# Antibody substitutions against a TerB family protein

The target is a TerB family tellurite resistance protein from Flavobacteriaceae.

Target sequence: MEFSIAEKLALVKAVDEVIYVDGNVDVEEMVFMSQLMDTLNFDRILVEEARGISAKESLSILKNMTFEKKQSLSKVLNEMASVDGELNKKEYRLIFNILHEVGIGQDLKEQ

Starting antibody Fv, with heavy (HC) and light (LC) chains each numbered sequentially: VH: EVTLKESGPALVKPTQTLTLTCTFSGFSLLKPFGEVGWIRQPPGKALEWLANIPFFDFKWYNPSLKNRLTISKDTSKNQVVLTMTNMDPVDTATYYCARLFPDAILVWGQGTMVTVSS VL: DIQMTQSPSSLSASVGDRVTITCLASEDIDGYLAWYQQKPGKAPKLLIYAASKLRSGVPSRFSGSGSGTDYTLTISSLQPEDFATYYCQQSYSSSETFGGGTKVEIK

Backbone model:
Amino acid sequence: MEFSIAEKLALVKAVDEVIYVDGNVDVEEMVFMSQLMDTLNFDRILVEEARGISAKESLSILKNMTFEKKQSLSKVLNEMASVDGELNKKEYRLIFNILHEVGIGQDLKEQ
Amino acid sequence: EVTLKESGPALVKPTQTLTLTCTFSGFSLLKPFGEVGWIRQPPGKALEWLANIPFFDFKWYNPSLKNRLTISKDTSKNQVVLTMTNMDPVDTATYYCARLFPDAILVWGQGTMVTVSS
Amino acid sequence: DIQMTQSPSSLSASVGDRVTITCLASEDIDGYLAWYQQKPGKAPKLLIYAASKLRSGVPSRFSGSGSGTDYTLTISSLQPEDFATYYCQQSYSSSETFGGGTKVEIK
């Protein structure tokens, strides 16, 4: 499965925002980001471009991905959240909102 | 329609382990937002949160009870199980399972009364 | 843990009265507060979430307000079916906590 440049930027932006949501960043999250970028063949010099994308633009790109790519997004966010064995509520809320906005959790809205 | 139902013993002796099962329908633990939690209420007293099992493989416990609680899920049976060790008469309460969203408890089970007495 | 102090613990009011219940958090909870109504022998039911958002099907006489540490549930014109105990709950932290409850009784 191959992500476009725009999709890679949006994916990295989403992970980056979760890591920094409460202003506290740990080493395990930073290592996870580096490993994700290597897995995606994402050039490290493009990290600043990812941070320059607005959250709204990032979500729009992610929303337009194929279903299989959206499942990969969900898996990536789950792995990142698990990296230090703890999940704080701010991170959880942001992940919840990302997945909901891109349409992964559609069956929850009617309950 | 989302429904949840608690099952387990109505009477437990002090020091025994309580095991409660929440059986639910209308949503899946295999999909995002399949979050379940447990709340209890001693007779005539306030609500007390016990544990949540959010969508991910995390578990959150009430810190004052953390050493006594275990929450687990069985996704194939649409069940969540709460285990509470070393029961004491002060643990006498109605126990609820519930469907959770990050901001609120949306759907409550009917509750099951558990009495702890010697 | 974030402590939730709910006041008053009980109140008596007449049908038609405006009723106000307050909930104070020991630290800023950023509007992640819910209100529940519980009638005797029944499970609680959600009235308001995110401090001020009314759940579908809840009468418009119920409203929530507040920010930071101070939150309020208001019943603009108390009805006979509103006799119940009301609980606030913060969902800001993963260690969620409830207020002690407010019992609303008819004079």

All structures and outcomes described here are computed predictions, unverified by measurement.

## 1. HC p.Phe33Glu

The predicted interaction between the target and the HC p.Phe33Glu variant benefits. The starting antibody has no reliable placement on the target, whereas HC Glu33, in CDR-H1, lies against target Phe96 and hydrogen-bonds to target His100. A carboxylate can accept a hydrogen bond from histidine, which may explain its advantage over a phenyl ring. This candidate becomes the parent sequence.

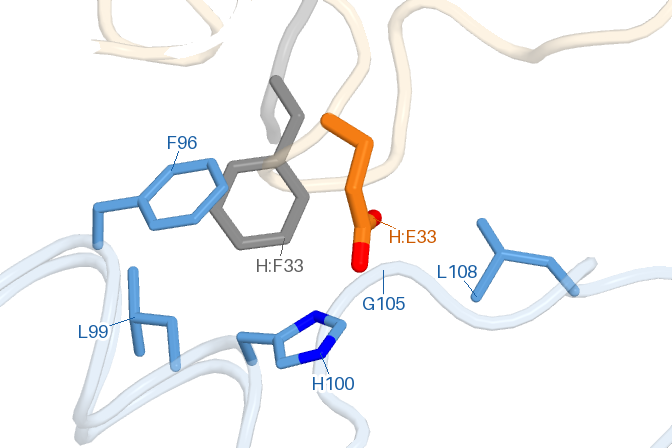
HC p.Phe33Glu, with the old side chain gray, the new one orange, and target residues including Phe96 and His100 blue. These views use one predicted model apiece and draw its polar contacts as dashes; the text goes by what most predictions agree on, which may be fewer bonds.

## 2. HC p.Pro54Glu/p.Phe56His

Our calculations indicate that HC p.Pro54Glu/p.Phe56His disfavors complex formation. In the parent's CDR-H2, HC Pro54 meets target Tyr92, and HC Phe56 rests against target Asn78, Tyr92, Ile95 and Leu99. The candidate cannot be placed confidently. Polar replacements probably suit this largely hydrophobic patch poorly, though neither is tested alone. The parent sequence stays.

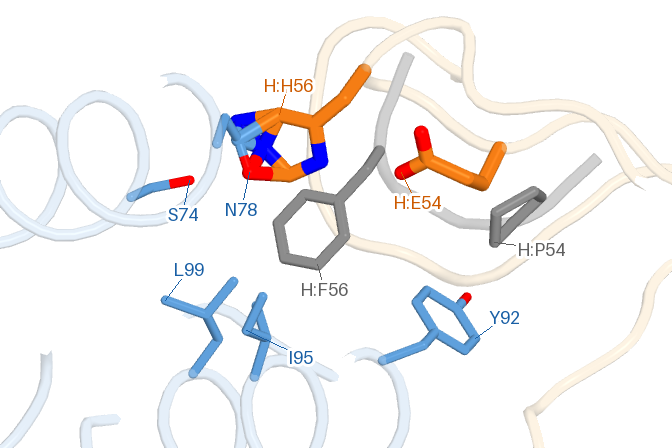
HC p.Pro54Glu/p.Phe56His with target Asn78, Tyr92, Ile95 and Leu99.

## 3. HC p.Leu29Arg/p.Glu33Tyr

In this binder, HC p.Leu29Arg/p.Glu33Tyr does not appreciably alter predicted binding. HC Arg29 reaches target Phe67, where leucine had no lasting contact, and HC Tyr33 exchanges target Phe96 and His100 for Gln106. The antibody shifts: HC Pro32 leaves target Phe96, Leu99 and Ile104, while CDR-H2 gains packing against target Leu87, Tyr92 and Ile95. Gains and losses may cancel, and neither substitution is kept.

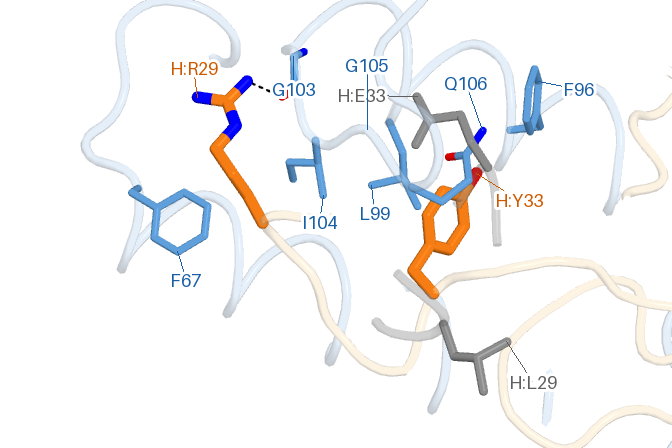
HC p.Leu29Arg/p.Glu33Tyr with target Phe67, Phe96 and Gln106, the old binder overlaid on the new pose.

## 4. HC p.Pro102Trp/LC p.Glu96Gln

What HC p.Pro102Trp/LC p.Glu96Gln does is sharply reduce predicted binding. In the parent, HC Pro102 of CDR-H3 nestles against target Tyr92 and Phe96, and LC Glu96 of CDR-L3 forms a salt bridge with target Lys89. The candidate yields no dependable complex. Tryptophan may be too bulky, and glutamine lacks the bridging charge; either could be responsible. The parent sequence stays.

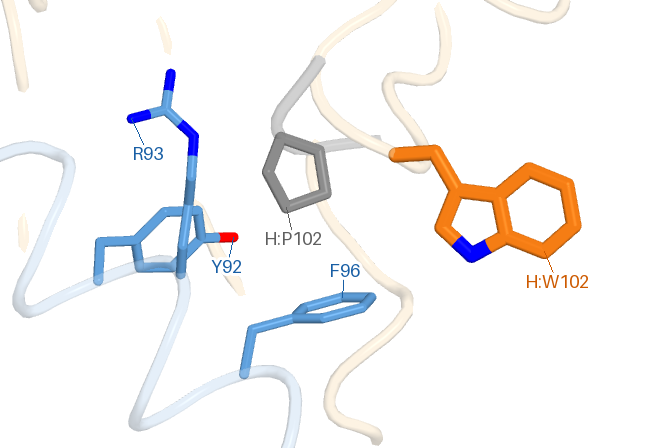
HC p.Pro102Trp with target Tyr92, Arg93 and Phe96, the variant overlaid on the earlier pose.

## 5. HC p.Leu30Ile/p.Glu33Tyr

As far as predicted binding goes, HC p.Leu30Ile/p.Glu33Tyr is detrimental. HC Leu30 has no consistent target partner, so losing the hydrogen bond from HC Glu33 to target His100 seems the likelier cause. However, the candidate's placement is uncertain, and isoleucine could also affect the loop. Both substitutions are dropped.

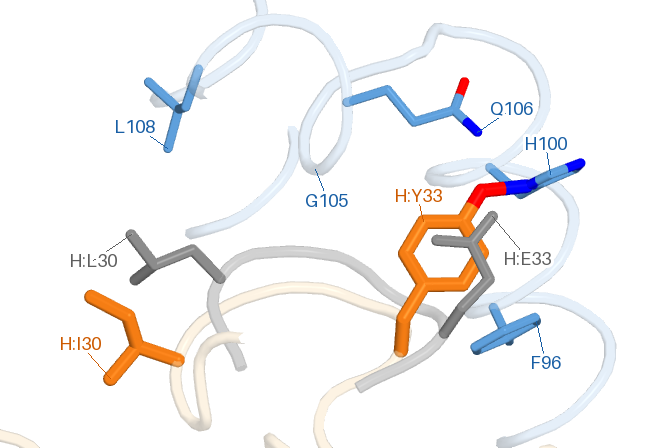
HC p.Leu30Ile/p.Glu33Tyr with target Phe96, His100 and Gln106.

## 6. HC p.Lys31Ser/LC p.Ser91Asp

The modelled interaction between the target and the HC p.Lys31Ser/LC p.Ser91Asp variant is essentially unaffected. HC residue 31 trades target Gln106 for Gly105 and Leu108. LC Asp91 retains a backbone hydrogen bond to target Arg93 and adds salt bridges to target Lys89 and Arg93, while HC Phe56 picks up target Leu87. The cost of stripping water from the charges may offset these gains. The parent sequence stays.

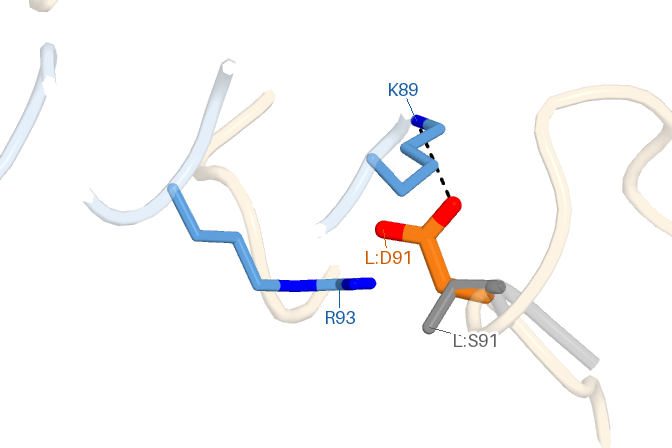
LC p.Ser91Asp with target Lys89 and Arg93.

## 7. HC p.Phe58His

Our calculations indicate that HC p.Phe58His is roughly neutral toward complex formation. HC Phe58, in CDR-H2, covers target Ala81, Ser82, Glu86 and Leu87. Histidine keeps only the last two, both loop residues, and HC Phe55 loses target Leu99. A smaller, more polar ring apparently suffices here, but it is not carried forward.

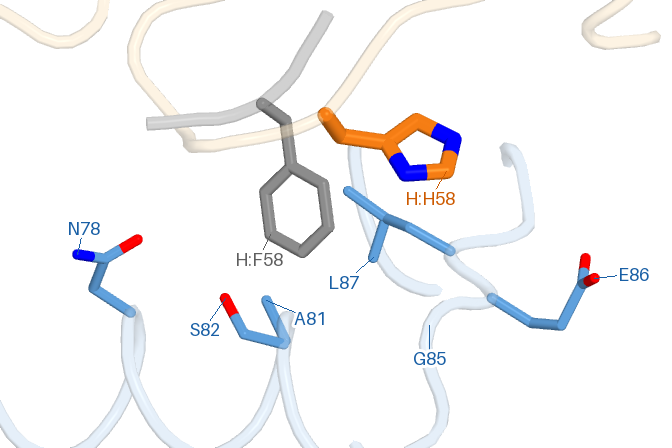
HC p.Phe58His with target Ala81, Ser82, Glu86 and Leu87.

## 8. HC p.Leu30Gln/LC p.Tyr32Gln

In this binder, HC p.Leu30Gln/LC p.Tyr32Gln leaves expected binding about the same. HC residue 30 still has no regular partner, and LC Gln32, in CDR-L1, lies against target Arg93 as tyrosine did. That arginine loses its salt bridge with HC Asp103 but gains packing from HC Pro102, while HC Phe55 loses target Leu99. The tyrosine ring thus appears dispensable. The parent sequence stays.

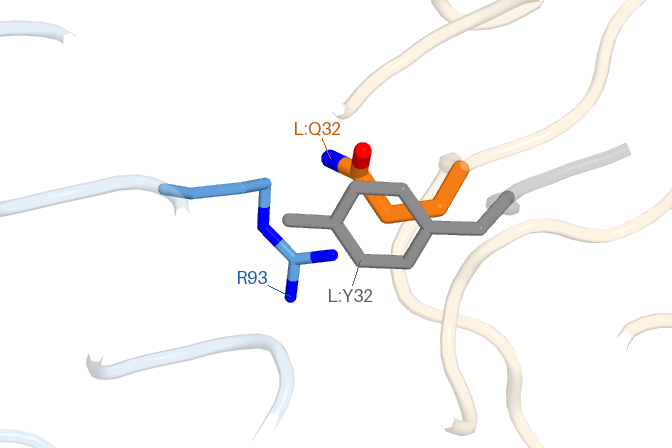
LC p.Tyr32Gln with target Arg93.

## 9. HC p.Lys31Ser/p.Arg99Glu

What HC p.Lys31Ser/p.Arg99Glu does is boost predicted binding. HC Ser31 gives up target Gln106 and only grazes target Gly105 and Leu108. HC residue 99, in CDR-H3, makes no persistent contact before or after, although LC Ser91 gains a backbone hydrogen bond to target Lys89.

These contacts explain little. A more negative antibody may better complement target Lys89 and Arg93, but neither substitution is isolated. This candidate becomes the parent sequence.

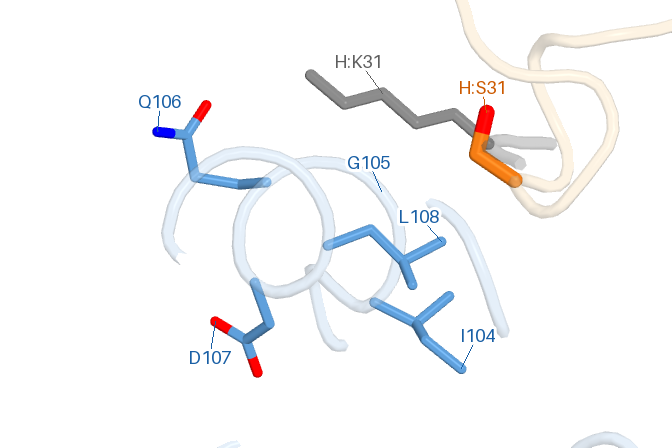
HC p.Lys31Ser with target Gly105, Gln106 and Leu108.

## 10. HC p.Asp57Gly

For modelled binding, HC p.Asp57Gly is detrimental. HC Asp57 merely brushes target Asn78; glycine loses that touch, while HC Pro102 gains a backbone hydrogen bond to target Lys89. The contacts do not account for the decline, though glycine might loosen CDR-H2. Aspartate is retained.

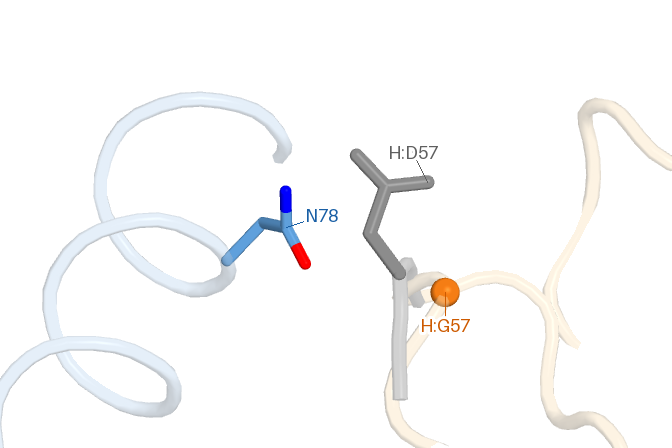
HC p.Asp57Gly with target Asn78.

## 11. HC p.Glu33Tyr

The computed interaction between the target and the HC p.Glu33Tyr variant suffers. Tyrosine settles against target Ile104 and Gly105, giving up glutamate's hydrogen bond and packing with target His100. HC Pro32 also loses target Phe96, though HC Trp60 gains target Lys89. Together with candidate 1, this single substitution suggests that glutamate suits the site better than a large aromatic ring; the shifted pose may have compensated in candidate 3. Glutamate stays.

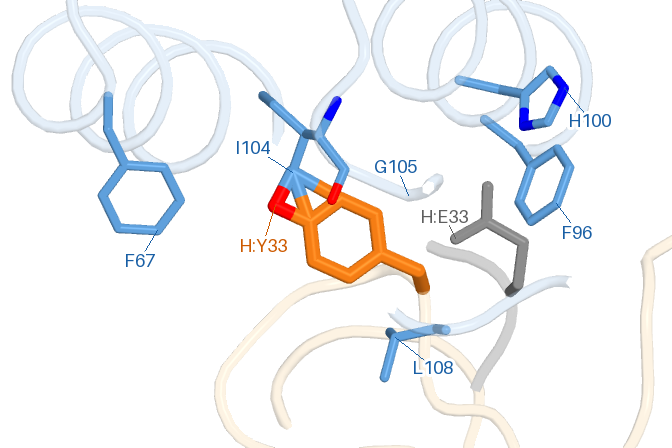
HC p.Glu33Tyr with target Phe96, His100, Ile104 and Gly105.

## 12. HC p.Phe55Met/p.Phe58His

Our calculations indicate that HC p.Phe55Met/p.Phe58His is about neutral toward complex formation. Flexible HC Met55 exchanges target Leu99 for Leu87, Tyr92, Ile95 and Phe96, while HC His58 keeps target Leu87 but loses Gly85 and Glu86. Broader packing at one CDR-H2 position may balance narrower packing at the other. Neither substitution is kept.

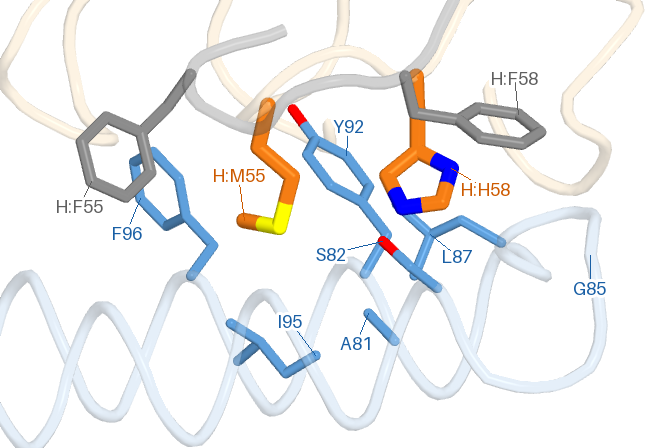
HC p.Phe55Met/p.Phe58His with target Leu87, Tyr92, Ile95 and Phe96.

## 13. HC p.Glu35Val/p.Pro102Val

In this binder, HC p.Glu35Val/p.Pro102Val greatly reduces predicted binding. HC Glu35, in CDR-H1, packs against and hydrogen-bonds to target Tyr92, which valine scarcely reaches. HC Val102 loses proline's hold on target Tyr92 and Phe96, and HC Glu33 moves from target His100 to Gly105 and Gln106. Both substitutions withdraw contact from target Tyr92, suggesting that it is an anchor. The parent sequence stays.

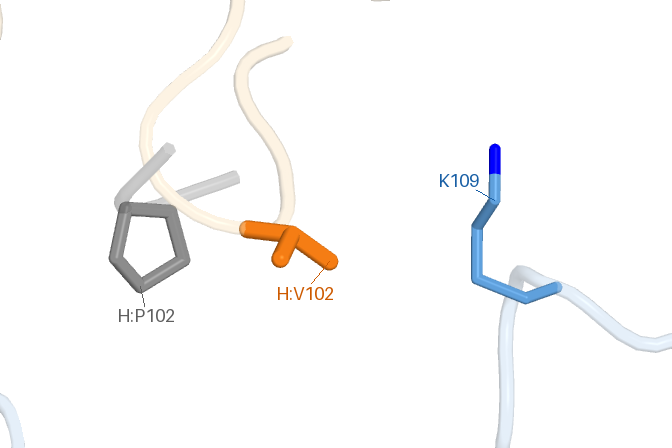
HC p.Pro102Val with target Lys109, the old binder overlaid on the new pose.

## 14. HC p.Phe55Val/p.Phe101Ile

What HC p.Phe55Val/p.Phe101Ile does is strengthen modelled binding. HC residue 55 switches from target Leu99 to Tyr92, while HC Ile101, in CDR-H3, maintains contact with target Phe96. HC Glu33, Pro54 and Trp60 gain target Phe96, Leu87 and Lys89, respectively, whereas HC Pro32 loses target Phe96 and HC Phe58 loses target Gly85. Smaller hydrophobic side chains may let the loops seat better, although the credit belongs to the pair. This candidate becomes the parent sequence.

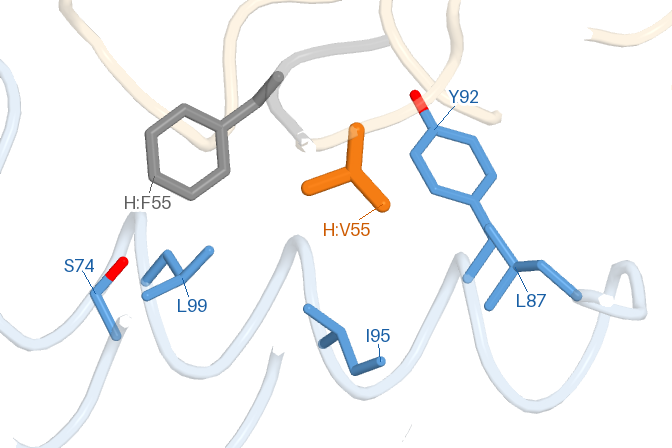
HC p.Phe55Val with target Leu87, Tyr92, Ile95 and Leu99.

## 15. HC p.Trp60Phe/LC p.Tyr32Asp

As far as predicted binding goes, HC p.Trp60Phe/LC p.Tyr32Asp is severely detrimental. In the parent, HC Trp60 of CDR-H2 hydrogen-bonds to the backbone of target Leu87 and lies against target Leu87, Lys89 and Tyr92, while LC Tyr32 meets target Arg93. No convincing complex emerges for the candidate. Phenylalanine lacks the indole hydrogen-bond donor, and aspartate may be too short to pack as tyrosine or glutamine does; their effects cannot be separated. Both substitutions are dropped.

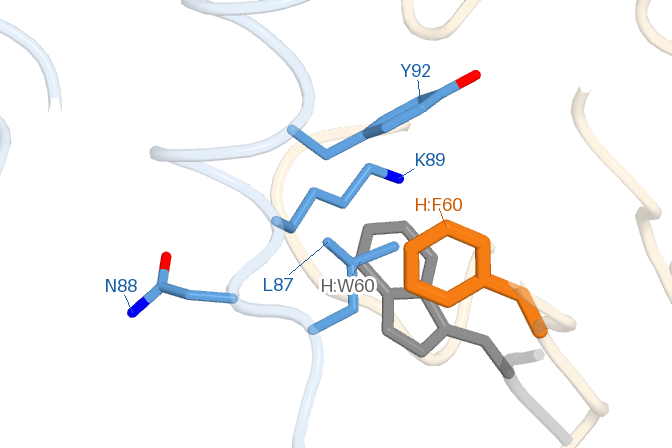
HC p.Trp60Phe with target Leu87, Asn88, Lys89 and Tyr92.

## What the predictions favor

Candidate 14 is the best overall, carrying HC p.Lys31Ser/p.Phe33Glu/p.Phe55Val/p.Arg99Glu/p.Phe101Ile. It ranks far above the start, with a moderately confident predicted interface.

Final sequence: VH: EVTLKESGPALVKPTQTLTLTCTFSGFSLLSPEGEVGWIRQPPGKALEWLANIPVFDFKWYNPSLKNRLTISKDTSKNQVVLTMTNMDPVDTATYYCAELIPDAILVWGQGTMVTVSS VL: DIQMTQSPSSLSASVGDRVTITCLASEDIDGYLAWYQQKPGKAPKLLIYAASKLRSGVPSRFSGSGSGTDYTLTISSLQPEDFATYYCQQSYSSSETFGGGTKVEIK

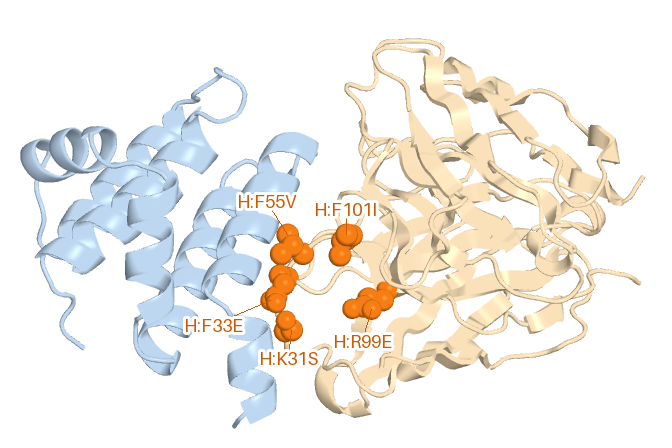
The final complex, with the target pale blue, the binder pale orange and side chains differing from the start as orange spheres.

The predictions favor hydrophobic coverage of the target's helical face at Tyr92, Ile95, Phe96 and Leu99. HC Pro32, Pro54, Phe56 and Pro102 supply it, along with compact branched side chains at HC 55 and 101. The neighboring target loop around Leu87 takes a ring at HC 58 and a backbone hydrogen bond from HC Trp60.

Among polar side chains, the predictions favor HC Glu35 for its hydrogen bond to target Tyr92, and glutamate over aromatics at HC 33, although in the final model it packs against target Phe96 and Leu99 without the His100 bond. The light chain engages target Lys89 and Arg93 through an acid at LC 96, packing at LC 32 and backbone hydrogen bonds from LC 91 and 92.

The calculations argue against glycine at HC 57 and against making HC 54 and 56 polar together. The largest predicted losses come from paired substitutions that disturb the partners of target Tyr92, so preserving those contacts looks more valuable than simply adding new ones.